The surface covered by this nanobody lay around the active site of bacterial thioredoxin: an exposed tryptophan beside the catalytic cysteines, an acidic stretch, and a neighboring loop bearing tyrosine, serine and isoleucine.

Target sequence: MSVEKLTAESFEKEVLLSDKPVLIDFFATWCGPCKMLAPVIDELAKEKTDIKVFKVDVDEQGELAGRFGVYSIPTIITFKDGKQYKKAVGYQPKAGLLKLVE

Starting nanobody: QVQLQESGGGLVQAGGSLRLSCTTSGFTLRDGSGSWFRQAPGEEREFVGAIKIRTGRTDYADSVKGRFTISRDNAKNTFYLQMNSLKTEDTAVYYCARFGDPYAPGMEFVWGQGTQVTVSS

Folding the sequences together gives this model.
């Protein structure tokens, strides 16, 4: 099951108003390290039912990526209680992703 | 190695127009986007708009929609920002940017040096 993409329009409802922690993978389709990260993100989303997991295509959502200062990809940003919690730049193994939501 | 250079900045009166250019050099990916950002004194860099290089589709910040237009000329490795109906709040250093080499670890934006746009009343 693939992780759902966010848009600027869905961001408030899915992230800011979420009762669960949210993990967002900022990516581009042509980005090699992003492609290596994608299956790790998919595995996390499948295993951690107590968080929401989304991705943002920076070529489709430049304003959203710019809002959070995403100037390197992949970048992972997490949210708790509608507020930015943690940010990591570059490839992350599964253990690293878990730390971003704990 | 991708390099970007902005040109076309300057002083213009409110209501006026200005066209910025961003010329890319070095071998660049034909996918991805060319982006424009701006930064006013004491502010963080703000997204202005972007163009997908292959398709020409554009996306703009709400603050500039209807006034600014981004275009590209792929034969010249250049993309543009046409700014119309300028307001004093548009005063900023304007930067062009795009992601660089897709094979480099940590795919980072490559930024131009910036060009000053000053809108006077």
């Amino acid at each position: 099951m693939s992780v759902e993409k966010l848009t600027a329009e869905s961001f408030e409802k899915e992230v800011l108003l979420s009762d669960k922690p949210v993990l967002i993978d900022f990516f581009a389709t042509w980005c090699g390290p992003c492609k290596m990260l994608a299956p790790v993100i998919d595995e996390l989303a499948k295993e951690k039912t107590d968080i929401k997991v989304f991705k943002v295509d920076v070529d489709e959502q430049g304003e959203l990526a710019g809002r959070f200062g995403v100037y390197s990809i992949p970048t992972i940003i997490t949210f708790k209680d509608g507020k930015q919690y943690k940010k990591a730049v570059g490839y992350q193994p599964k253990a690293g992703l878990l730390k971003l939501v704990e | 190695q991708v390099q970007l250079q902005e040109s076309g900045g300057g002083l213009v009166q409110a209501g006026g127009s200005l066209r910025l250019s961003c010329t890319t050099s070095g071998f660049t990916l034909r996918d991805g986007s060319g982006s424009w950002f701006r930064q006013a004194p004491g502010e963080e860099r703000e997204f202005v708009g972007a163009i997908k290089i292959r398709t020409g589709r554009t996306d703009y910040a709400d603050s500039v929609k209807g006034r600014f237009t981004i275009s590209r000329d792929n034969a010249k490795n250049t993309f543009y920002l046409q700014m119309n109906s300028l307001k004093t709040e548009d005063t900023a250093v304007y930067y062009c940017a795009r992601f660089g080499d897709p094979y480099a670890p940590g795919m980072e934006f490559v930024w131009g040096q910036g060009t000053q746009v000053t809108v006077s009343s």

Every structure and outcome here was predicted by a model, and none was checked at the bench. Numbering runs sequentially along each chain rather than by an antibody scheme. Each candidate was made by mutating the current lead, initially the starting nanobody, and was compared with it.

The first candidate combined F99L, P102A, M107F and F109Y in CDR3. Binder F99 had rested against target W30, V58 and Y71 to I73, while P102 grazed the active-site loop. Binder M107 and F109 had made backbone hydrogen bonds to target I73 and Y71, respectively. Computed binding fell sharply. No reliable pose emerged, so no single mutation could be blamed.

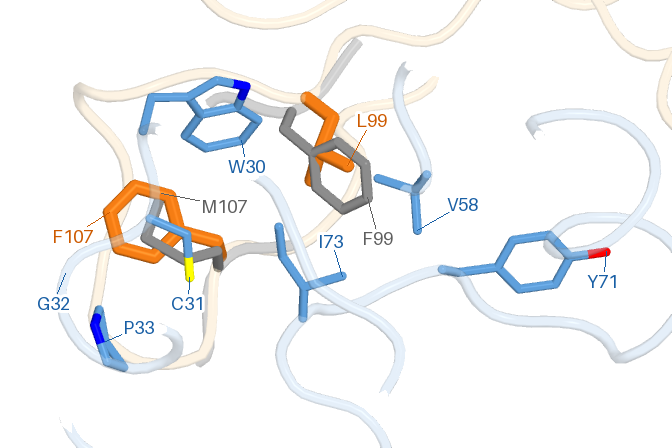
M107F and F99L near target W30, P33 and I73, with old side chains gray, new ones orange and target residues blue. Throughout, dashed lines are the polar contacts of just the one model drawn; the text counts only contacts that most of the models share.

Next came D31E in CDR1 and K52R in CDR2. The aspartate had only brushed target W30, and the lysine had lain against target D59 and E60. The calculation favored this pair, which became the current lead. Binder E31 now packed against the tryptophan, while R52 kept both acidic partners. Longer reach with unchanged charges may have helped, though neither mutation was tested alone.

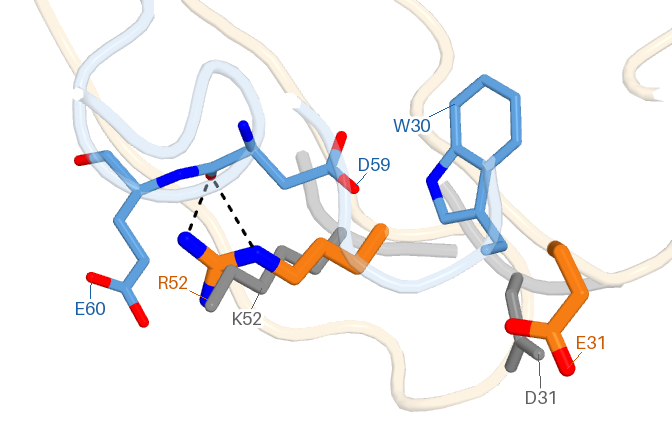
K52R and D31E beside target W30, D59 and E60.

R52Y removed that arginine from target D59 and E60, and F109L replaced the ring on target Y71. The candidate was strongly disfavored. Both new residues kept the same partners, so the cost may have come from losing a complementary charge, aromatic packing, or both.

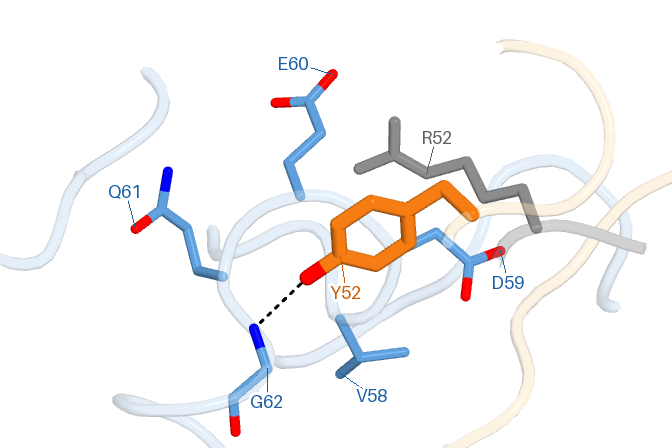
R52Y beside target D59 and E60.

F99V shortened the side chain touching target W30, V58, S72 and I73, while A104M changed a CDR3 residue with no lasting contact. Computed binding dropped steeply, and the model could not place the binder confidently. Valine may have been too small to span that largely hydrophobic patch.

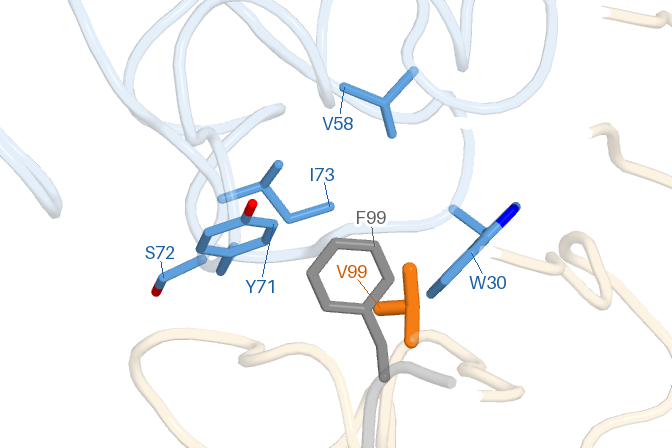
F99V among target W30, V58 and I73.

M107Y alone replaced a methionine that touched target P33 and I73 and hydrogen-bonded through its backbone to target S72 and I73. Computed binding went down. The tyrosine added target W30 and C31 but lost the bond to S72, and binder framework residue F37 shifted from target Y71 to G66. In this setting, the ring may have nudged the binder out of position.

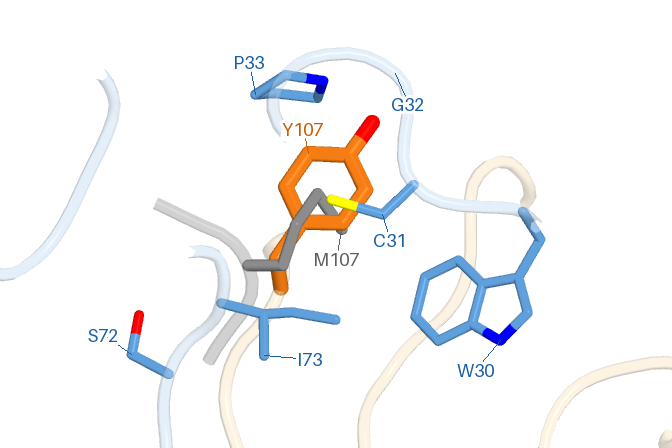
M107Y near target W30, P33 and I73.

S33G, R52K, E108A and F109W arrived together. The serine, in CDR1, had hydrogen-bonded to target D59, the arginine had met D59 and E60, the glutamate S72, and the phenylalanine Y71. The calculation heavily disfavored the set. Without a dependable pose, the cause remained open.

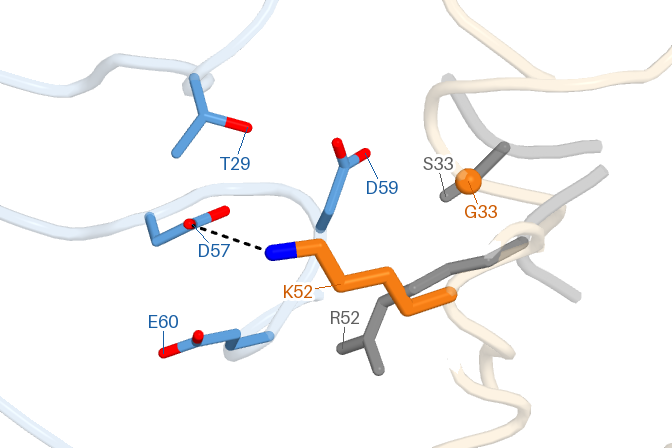
R52K and S33G near target D59 and E60.

R57H altered a CDR2 residue that skimmed target E60, and M107R replaced the methionine on target P33 and I73. Computed binding went far down. Binder H57 made no steady contact, R107 lacked the bond to target S72, and binder F37 again left target Y71. A charge was probably unwelcome on this nonpolar patch.

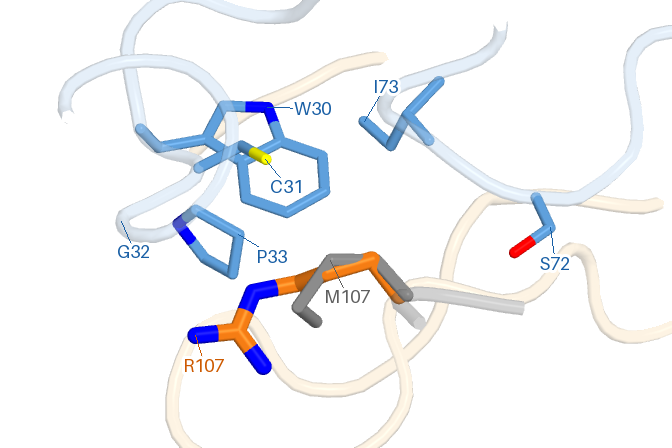
M107R near target C31, P33 and I73.

Another candidate carried E31D, S33L, R52K and Y103N. The first three positions had engaged target W30, D59 and E60, whereas the last had no steady partner. It was disfavored by a wide margin. Binder D31 let go of the tryptophan, L33 touched target D59 without a hydrogen bond, and K52 scarcely reached it, suggesting a weakened hold on the acidic stretch.

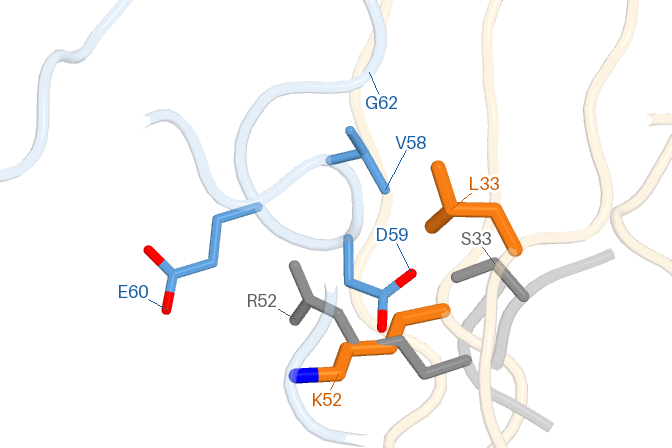
S33L and R52K beside target D59 and E60.

S33E and R52A changed two binder residues that met target D59. Computed binding plunged, and no trustworthy pose was found. Adding a negative charge while removing a positive one probably set up repulsion with the target's carboxylates.

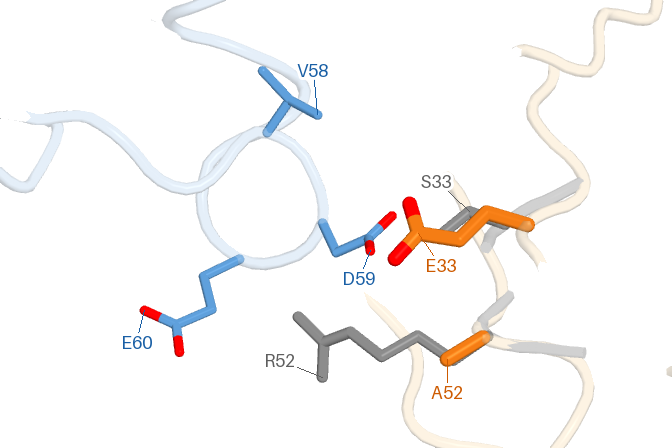
S33E and R52A near target D59 and E60, laid onto the earlier design's pose.

E31D and R52L, at positions touching target W30 and the acidic pair, were joined by A104Y and G106T, where the alanine had been free and the glycine had grazed target S72 and I73. Computed binding stayed about level. Binder Y104 reached target M36 and T106 hydrogen-bonded to the target I73 backbone, but D31 lost the tryptophan and L52 lost target E60. Gains and losses may have canceled, and the current lead stood.

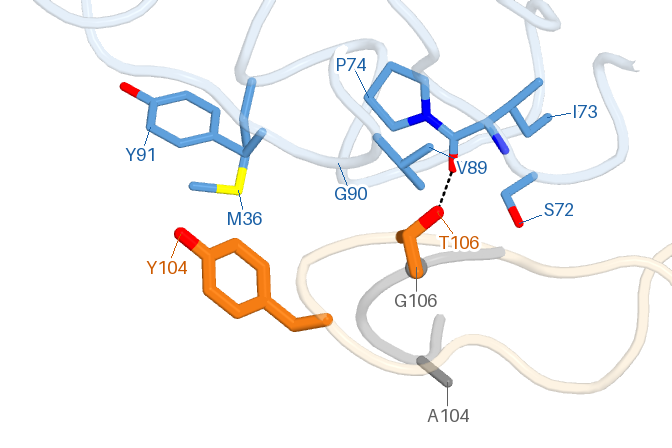
G106T and A104Y near target M36 and I73.

G106L alone put a side chain on that glycine near target S72 and I73. It was favored by the calculation and carried forward. The leucine packed against both residues and target V89, apparently filling space that glycine had left empty.

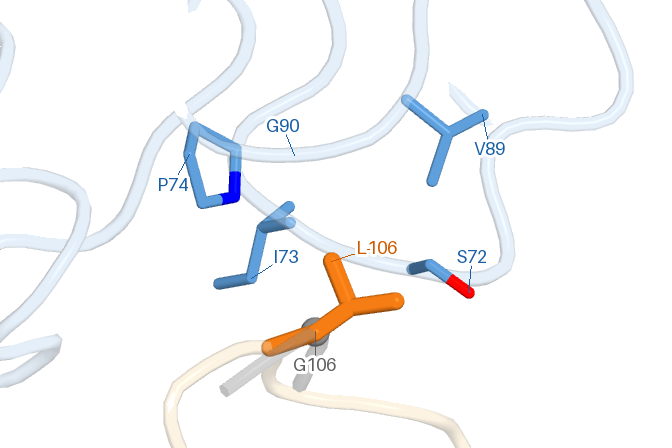
G106L among target S72, I73 and V89.

A104G and P105Y changed two CDR3 residues in light contact with target P33. Computed binding went up, and both joined the current lead. Binder Y105 lay against target M36 and Y91, with a backbone hydrogen bond to the latter, while binder L106 traded target S72 and I73 for G90. The ring plausibly extended the interface, perhaps helped by a more flexible loop.

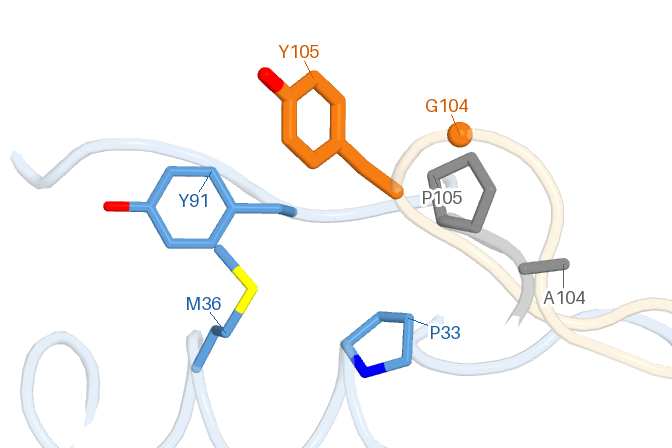
P105Y and A104G near target P33, M36 and Y91.

L29N replaced a CDR1 leucine resting on target W30. The calculation was essentially indifferent, and the mutation was not kept. The asparagine made no steady contact, which suggested that the leucine's packing contributed little.

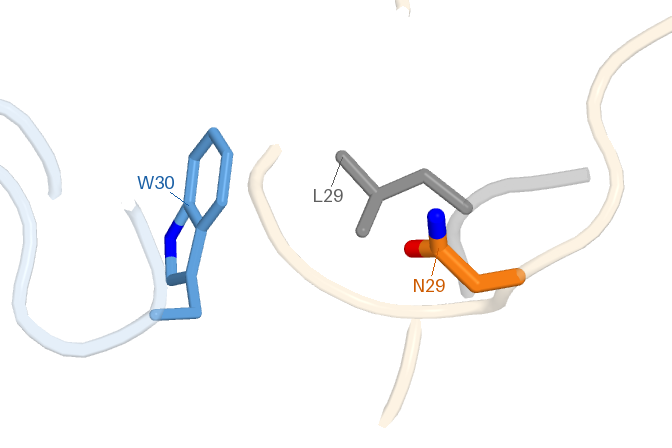
L29N beside target W30.

S33T, G34V, M107Y and F109Y followed. The serine had bonded to target D59, the glycine had no partner, the methionine had covered target W30, C31 and P33, and the phenylalanine had met target Y71. Computed binding rose, making this the current lead. Binder T33 packed against the aspartate, V34 stayed out of contact, Y107 added packing on target I73, and Y109 preserved its predecessor's contacts. Because M107Y had been disfavored earlier, its effect probably depended on the remodeled CDR3 or the accompanying mutations.

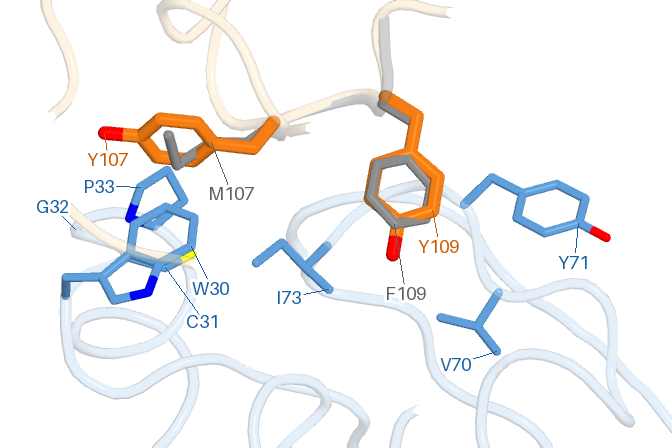
M107Y and F109Y near target W30, P33, Y71 and I73.

G32V changed a CDR1 glycine that grazed target W30 and D59, and F99D replaced the ring against target W30, S72 and I73. The pair was strongly disfavored and yielded no reliable pose. Burying a carboxylate was a likely cost, though the valine might also have crowded its neighbors.

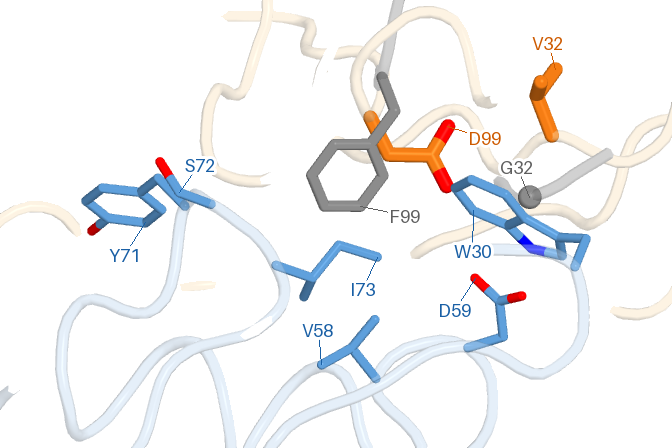
F99D and G32V near target W30, D59 and I73, laid onto the earlier design's pose.

L29Q and L106K exchanged two leucines, one on target W30 and the other on target S72 and V89. Computed binding hardly moved, leaving the current lead in place. Both new side chains made only glancing contacts, but binder Y105 regained its backbone bond to target Y91, possibly in compensation.

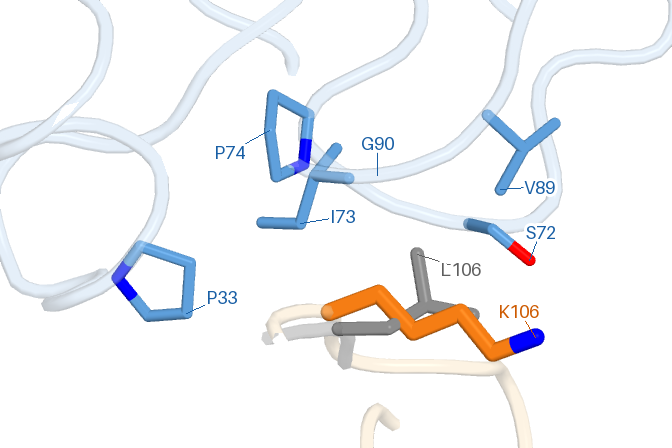
L106K near target S72, I73 and V89.

Y105P removed the ring from target P33 and M36, while E108S changed a residue skimming target Y71 and S72. The candidate was neither favored nor disfavored, and was set aside. The proline touched the target only lightly, a loss perhaps offset by a new hydrogen bond from binder S108 to target S72.

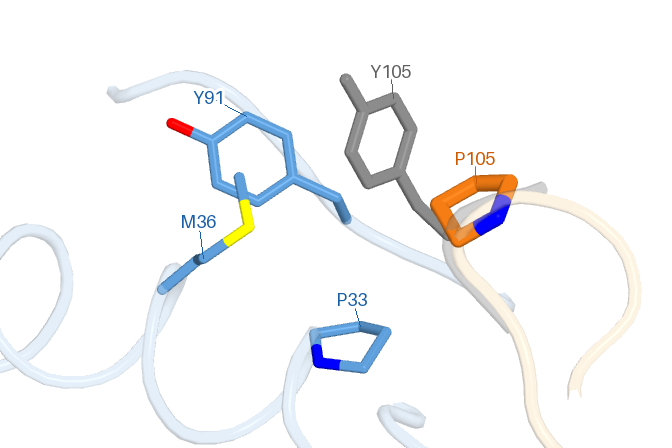
Y105P near target P33, M36 and Y91.

Y107M and Y109P replaced the tyrosines lying on the target's active-site loop and on its Y71, respectively. Computed binding fell a long way, with no convincing pose. Methionine had served at position 107 before, so suspicion fell on the proline, which has neither an aromatic ring nor a backbone NH to donate a hydrogen bond.

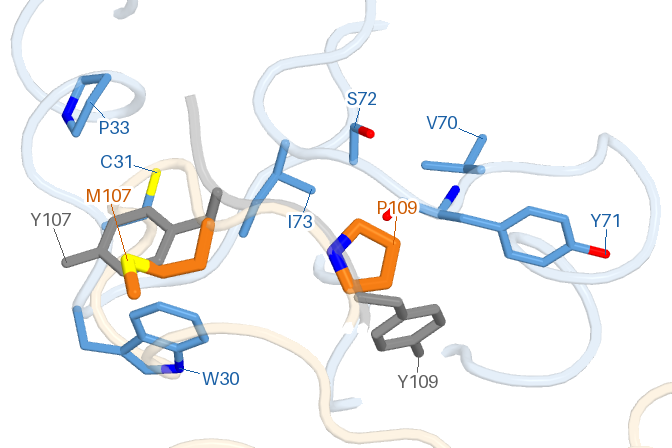
Y107M and Y109P near target W30, Y71 and I73, laid onto the earlier design's pose.

The best design overall carried D31E, S33T, G34V, K52R, A104G, P105Y, G106L, M107Y and F109Y. The calculation strongly favored it over the start, and its interface was modeled with confidence.

Final nanobody: QVQLQESGGGLVQAGGSLRLSCTTSGFTLREGTVSWFRQAPGEEREFVGAIRIRTGRTDYADSVKGRFTISRDNAKNTFYLQMNSLKTEDTAVYYCARFGDPYGYLYEYVWGQGTQVTVSS

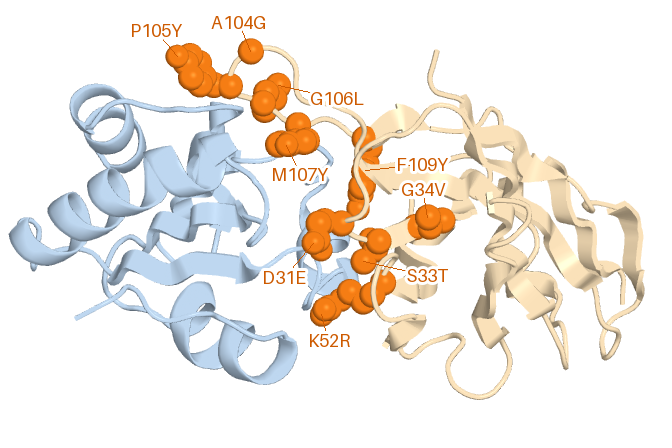
The final complex, with the target pale blue, the binder pale orange and side chains differing from the start as orange spheres.

For this target, the predictions favor an interface carried by CDR3: phenylalanine at binder position 99 against target W30 and I73, tyrosine or methionine at 107 depending on context, and phenylalanine or tyrosine at 109, with the last two positions pairing their backbones with target I73 and Y71. Binder framework residues F37 and W111 complete the packing around target Y71. They also favor leucine over glycine at binder 106 and, in combinations, glutamate at 31, tyrosine at 105, and arginine at 52 with a small hydroxyl side chain at 33 facing target D59. Binder positions 29, 105 and 106 appear relatively forgiving. The changes to avoid, all judged from candidates with several mutations, are a smaller or charged residue at binder 99, arginine at 107, proline at 109, and a bulky or acidic residue at 33.